Designing a minibinder against a streptococcal thioredoxin domain

A site made largely of loops poses a mixed chemical problem. Here, exposed backbone groups and serines needed hydrogen-bond partners to replace water, while nearby valines, a proline and a tyrosine offered nonpolar surface bordered by arginines. The target was a thioredoxin domain-containing protein from Streptococcus, and the binder was a 72-residue miniprotein. All structures and binding changes were computed, and none was checked by experiment.

Target sequence: MRPKEKETSMTFEEIVANFIPSSVAEVTSAIASGKDMIVFLGRSSCPYCRRFAPKLAQVATDNQKEVYFVDSENAADAAELAAFRENYQLVTVPALLVSYDQHQRAVCDSSLTPDDILAFLTRE

Starting binder: NKKEREKAYKKLLKFIKKYKKDFEFKIKKKNGKEYLYFKNEKMPPREIPIDYFLKAFEKDNYELIDQLLFQQ

Structure prediction before any mutation:
């Protein structure tokens, strides 16, 4: 029997390859300098992150939005990550942080639809 | 609105009562804001501003409730 012709599901790692990997320090510095940014905080071990990332990647690709990825399991940065999460109220993963025109907003909700994600990314 | 928040708060209290065998829950107040403290046997305790849970209960968004409880 031939395997089904369905597309193989992409792994979390394959999905986030569409994003720019970044450290907390790099994101923090870029935001402080006034750079507009879209930041995804998540980890491969989180089922909700695995559900959310494909939706984010599709929306970002379709709308030519650059997304930075911060891995929430990066132990080398634990204290900086904790401070970053407290500062932006990233209370759970997946988390999406937008900095635009020196204003920041965040949402932590894997149930967002692609339309919800687009609206969040493009809100001024 | 105030009425939707009160309804969500009642849903949260009902949820807390239903799952008291699985979690230790406490509602704490700090600097005029309410937090939900929760702890189970497998995870370190967490405190999350209660409004995150209330927004989820307003929409009966149980996926988000589960995310808040289990995904740090």

The binder's third helix supplied most of the starting interface, with Glu63 paired to target Arg51 and Gln67 reaching the target's loop backbone. Binder Arg46, Ile48 and Tyr52 gathered around target Val91, while the tail, Gln71 and Gln72, met target Arg43.

Round 1. Gln67→His and Gln71→Ile, compared with the starting binder, produced far looser predicted binding. No reliable bound arrangement emerged. Gln67 had hydrogen-bonded to the backbone of target Val93, Pro94 and Ser110, and Gln71 to target Arg43. A histidine ring may have been unable to reproduce the flexible amide's bonds, although either edit could have been responsible.

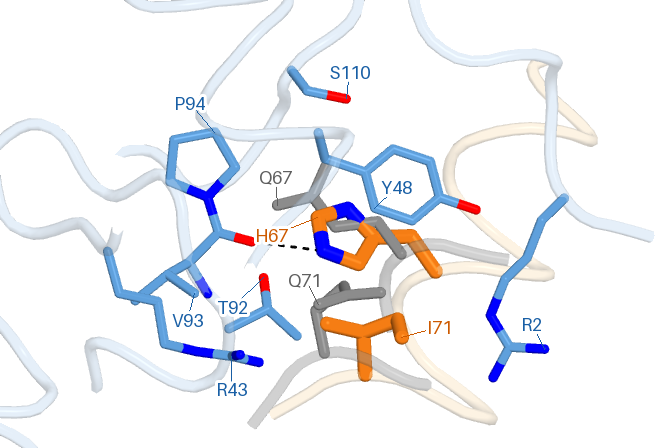
Gln67→His and Gln71→Ile near target Arg43, Tyr48, Val93 and Ser110, with old side chains gray, new ones orange and target residues blue. These views use one predicted model apiece and draw its polar contacts as dashes; the text follows the consensus of the predictions, so the two can differ.

Round 2. The computed outcome of Arg46→Glu with Gln71→Val was a large loss of binding. On the third strand, Glu46 gave up arginine's hydrogen bond to the backbone of target Val91, plausibly because a carboxylate cannot donate one. Val71 packed against target Tyr48 and Val93 but lacked glutamine's contacts with target Arg43 and Cys46.

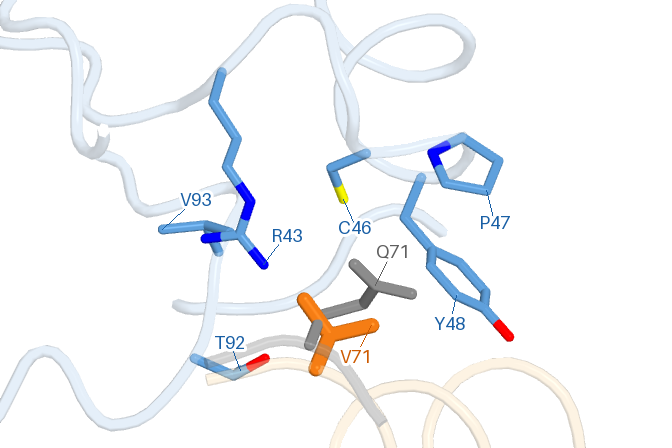
Gln71→Val beside target Arg43, Cys46, Tyr48 and Val93.

Round 3. The variant with Glu63→Ala and Gln67→Glu was expected to bind far more weakly than the current lead, still the starting design. Its placement was uncertain. Alanine could not keep the salt bridge to target Arg51, and glutamate at 67 lacked the amide hydrogens that backbone carbonyls accept, so both edits were plausible causes.

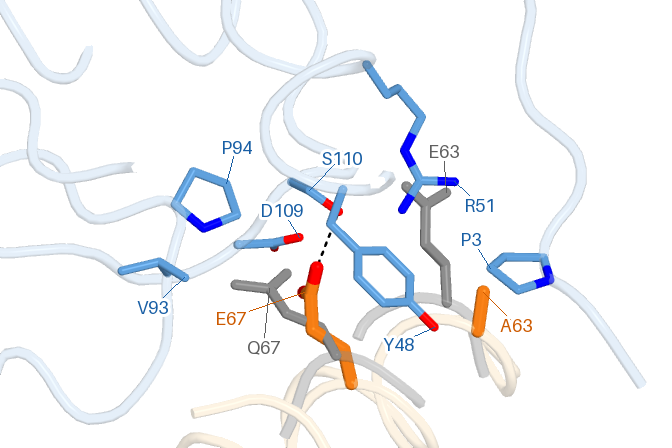
Glu63→Ala and Gln67→Glu with target Tyr48, Arg51, Pro94 and Ser110.

Round 4. By prediction, Arg46→Trp with Gln71→Leu made binding much weaker. Bulky hydrophobic groups replaced side chains that had hydrogen-bonded to target Val91 and Arg43. Losing those bonds may have mattered, but there was no dependable complex to inspect.

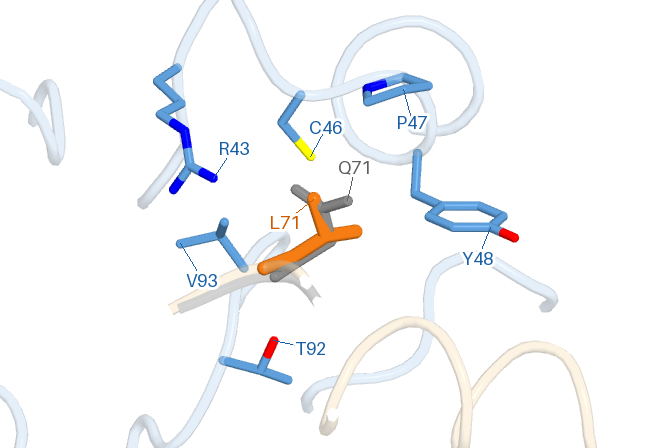
Gln71→Leu near target Arg43, Cys46 and Tyr48.

Round 5. Where Tyr62→Lys and Gln71→Val were made, modelled affinity climbed, and this variant became the current lead. Val71 lost the bond to target Arg43 but kept target Cys46, Tyr48 and Thr92 as partners and added Val93, a reasonable neighbor for a nonpolar side chain. Position 62, in the third helix, made no lasting target contact before or after. Since Val71 also appeared in round 2, the accompanying edits evidently mattered, and valine alone could not be credited.

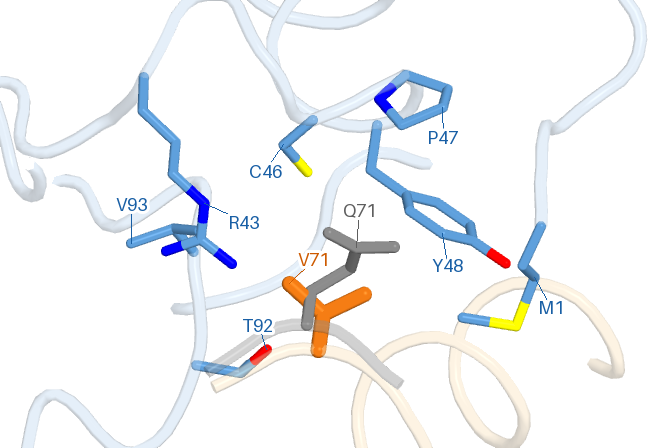
Gln71→Val among target Cys46, Tyr48, Thr92 and Val93.

Round 6. Leu64→Met and Asp66→Leu, compared with the current lead, produced looser predicted binding. Met64 retained contact with target Asp109 and reached Cys108, while Leu66, like the aspartate, only grazed target Tyr48. On the same helix, binder Glu63 stopped packing against target Arg51 and Ser111, which perhaps outweighed the added contact.

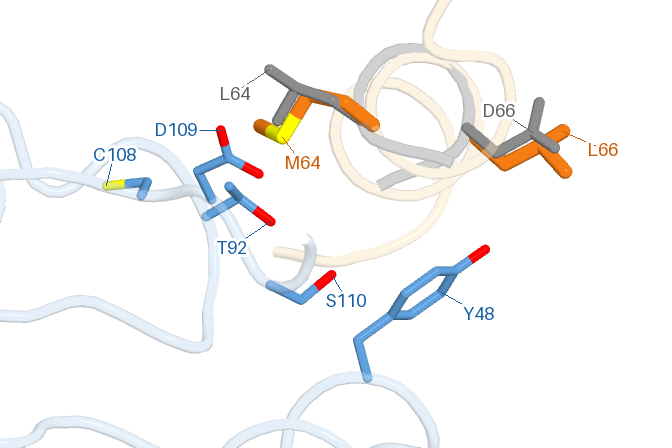
Leu64→Met and Asp66→Leu with target Tyr48, Cys108 and Asp109.

Round 7. The predicted result of Arg46→Ile with Gln72→Thr was a large loss in target engagement. No clear binding mode was found. Isoleucine could not supply arginine's hydrogen bond to target Val91. Gln72 had bonded to target Arg43 and Arg85 through its own backbone, whose shape a branched threonine might have altered.

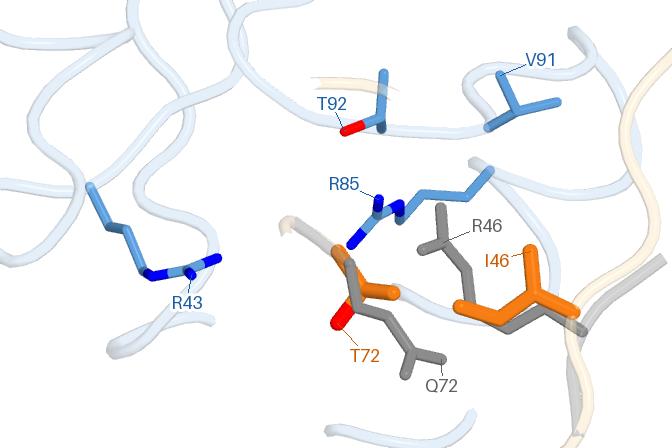
Arg46→Ile and Gln72→Thr with target Arg43, Arg85 and Val91.

Round 8. With Tyr52→Gln and Leu64→Arg, the binder was expected to hold the target far more weakly. Tyr52, on the second helix, had covered target Val91 and bonded to the backbone of target Gln89, while Leu64 had rested against target Asp109. Arginine beside that aspartate might look attractive, but the variant could not be placed reliably, and both edits sacrificed hydrophobic side chains.

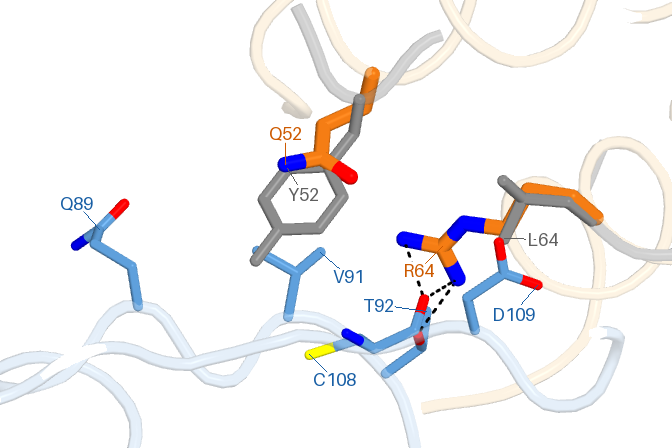
Tyr52→Gln and Leu64→Arg near target Gln89, Val91 and Asp109.

Round 9. In the calculation, Lys42→Glu with Glu63→Asp left binding about the same, and neither edit was kept. Loop position 42 had no stable target contact in either form. The shorter Asp63 preserved the salt bridge to target Arg51 while shedding glutamate's packing and its hydrogen bond to target Ser110, suggesting that charge mattered more than reach.

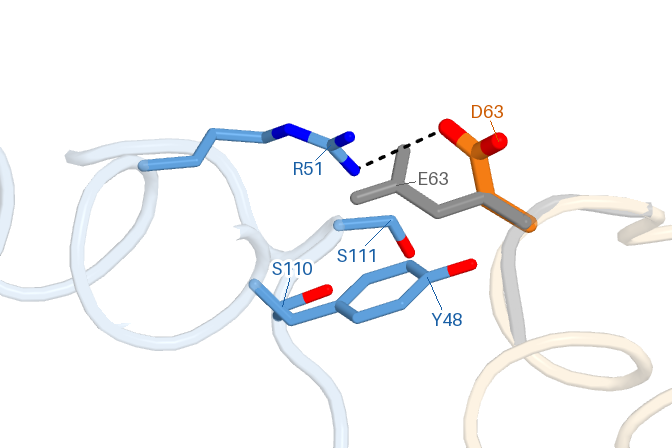
Glu63→Asp beside target Tyr48, Arg51, Ser110 and Ser111.

Round 10. Where Glu63→Asp was combined with Leu64→Gln, predicted affinity slipped. Asp63 again kept only its salt bridge. Gln64 stayed against target Asp109 and added a hydrogen bond to the backbone of target Cys108. Comparison with round 9 pointed tentatively to Gln64, whose new bond may not have repaid the cost of stripping water from an amide.

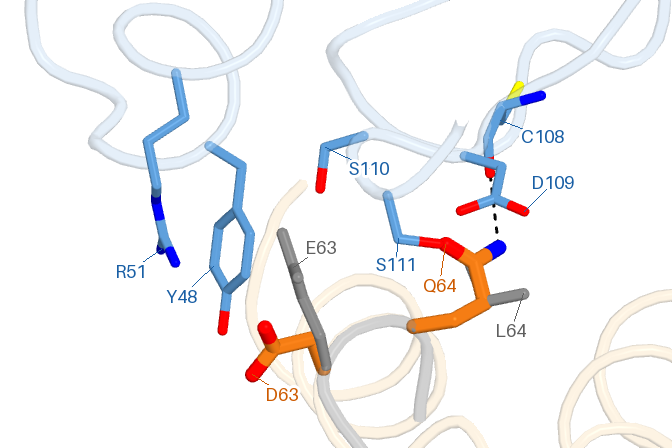
Glu63→Asp and Leu64→Gln with target Arg51, Cys108 and Asp109.

Round 11. Val71→Ala and Gln72→Met produced tighter computed binding than the current lead, and both were carried forward alongside Lys62. Ala71 lost contact with target Cys46 but gained a backbone-to-backbone hydrogen bond with target Val93. Met72 kept its backbone bond to target Arg43, though not to Arg85. Binder Asp66 and Gln67 also regained packing, lost in round 5, against target Tyr48 and Pro94, respectively. The smaller alanine may have let the tail settle closer, although its effect was not separated from methionine's.

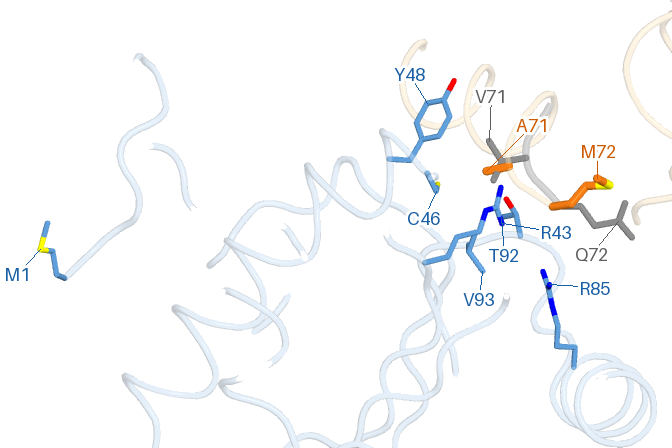
Val71→Ala and Gln72→Met near target Arg43, Tyr48, Arg85 and Val93.

Round 12. The modelled outcome of Tyr52→Gln with Asp66→Ile was a steep drop in binding. Gln52 only brushed target Val91 and lost tyrosine's hydrogen bond to target Gln89. Ile66 still touched target Tyr48 but no longer bonded to it, and binder Gln67 lost its packing against target Thr92. Together with round 8, this suggested a need for the aromatic ring at 52.

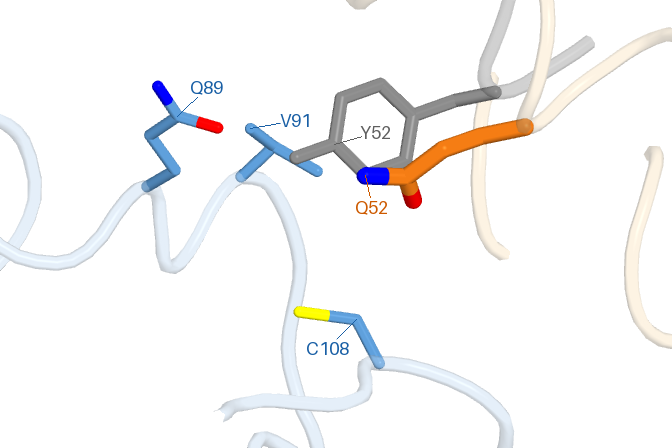
Tyr52→Gln beside target Gln89, Val91 and Cys108.

Round 13. On this prediction, Pro49→Gln and Ala71→Thr made binding much weaker. Strand position 49 remained marginal to the interface, though replacing proline could have affected the fold. Thr71 lost alanine's contact with target Tyr48 and its backbone bond to target Val93, while binder Gln67 lost its bond to target Pro94. A branched side chain may have displaced the tail.

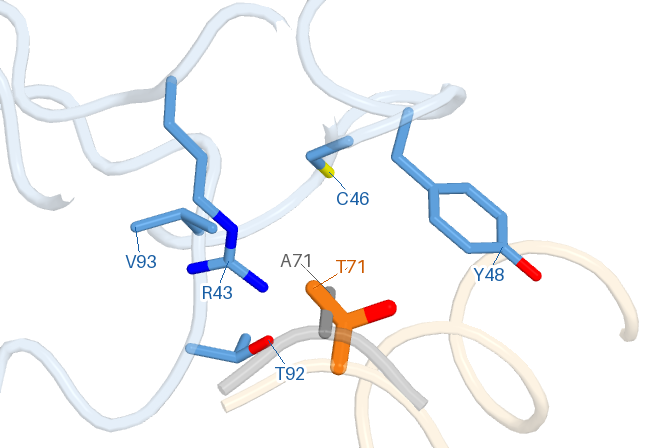
Ala71→Thr with target Tyr48, Thr92 and Val93.

Round 14. Where Glu63→Lys and Asp66→Ile were introduced, expected affinity fell sharply. The new contacts could not be established, but lysine put a positive charge where glutamate had paired with target Arg51, making repulsion a likely contributor. Ile66, shared with round 12, could also have been costly.

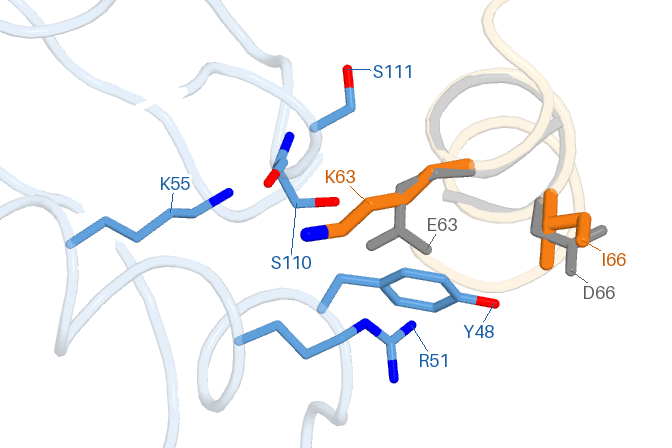
Glu63→Lys and Asp66→Ile laid onto the earlier design's pose, near target Tyr48, Arg51 and Lys55.

Round 15. Glu63→Leu and Leu64→His, set against the current lead, gave far looser predicted binding. No trustworthy complex resulted. Leucine could form neither glutamate's salt bridge to target Arg51 nor its hydrogen bond to target Ser110, and histidine put a polar ring where Leu64 had lain against target Asp109.

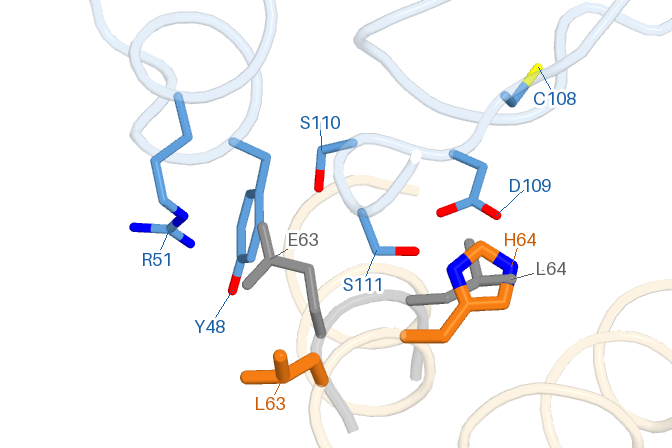
Glu63→Leu and Leu64→His laid onto the earlier design's pose, near target Arg51, Asp109 and Ser110.

Round 16. The computed effect of Glu63→Asp with Ala71→Gln was a loss of binding. Asp63 held target Arg51 and Tyr48 but released Ser110 and Ser111. Gln71 recovered its contacts with target Arg43 and Cys46 and kept the backbone bond to target Val93, though it no longer packed there. These mixed changes did not clearly explain the result.

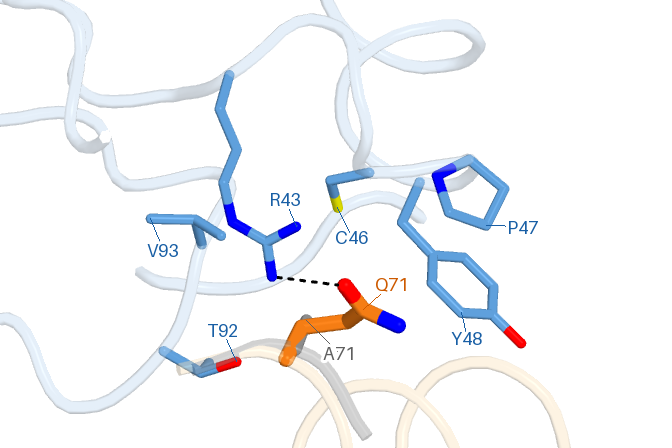
Ala71→Gln among target Arg43, Cys46, Tyr48 and Val93.

The best design overall came from round 11 and carried Tyr62→Lys, Gln71→Ala and Gln72→Met. It was predicted to bind far better than the start, with a confidently modelled interface.

Final binder: NKKEREKAYKKLLKFIKKYKKDFEFKIKKKNGKEYLYFKNEKMPPREIPIDYFLKAFEKDNKELIDQLLFAM

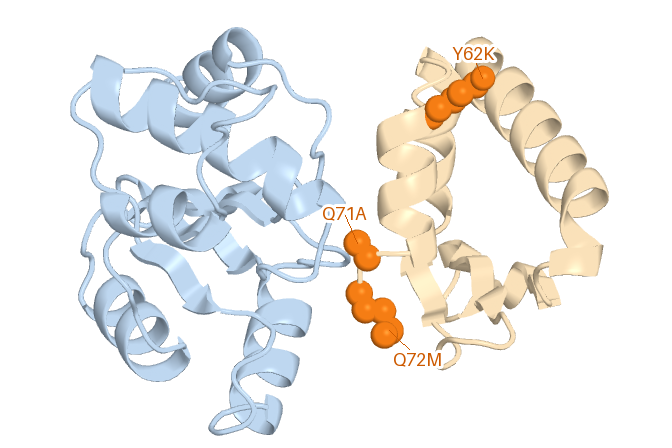
The final complex, with the target pale blue, the binder pale orange and side chains that differ from the start as orange spheres.

The predictions favored a binder with glutamine at 67 to satisfy the target's loop backbone, and an acid at 63 facing target Arg51, with glutamate also reaching the nearby serines. They favored Leu64 against target Asp109, Tyr52 over target Val91, and a small alanine at 71, accompanied by Met72, in a tail that bonded through its backbone. Binder Ile48, Asn61 and Leu68 also made contacts but were never varied. Binder Arg46 had no steady contact in the final complex, yet every variant replacing it fared far worse.

Because edits came in pairs, these preferences remained inferences. The predictions argued against removing or reversing the charge at 63, replacing Gln67, Tyr52 or Leu64, putting large hydrophobic side chains at 66, and enlarging Ala71 to threonine or glutamine.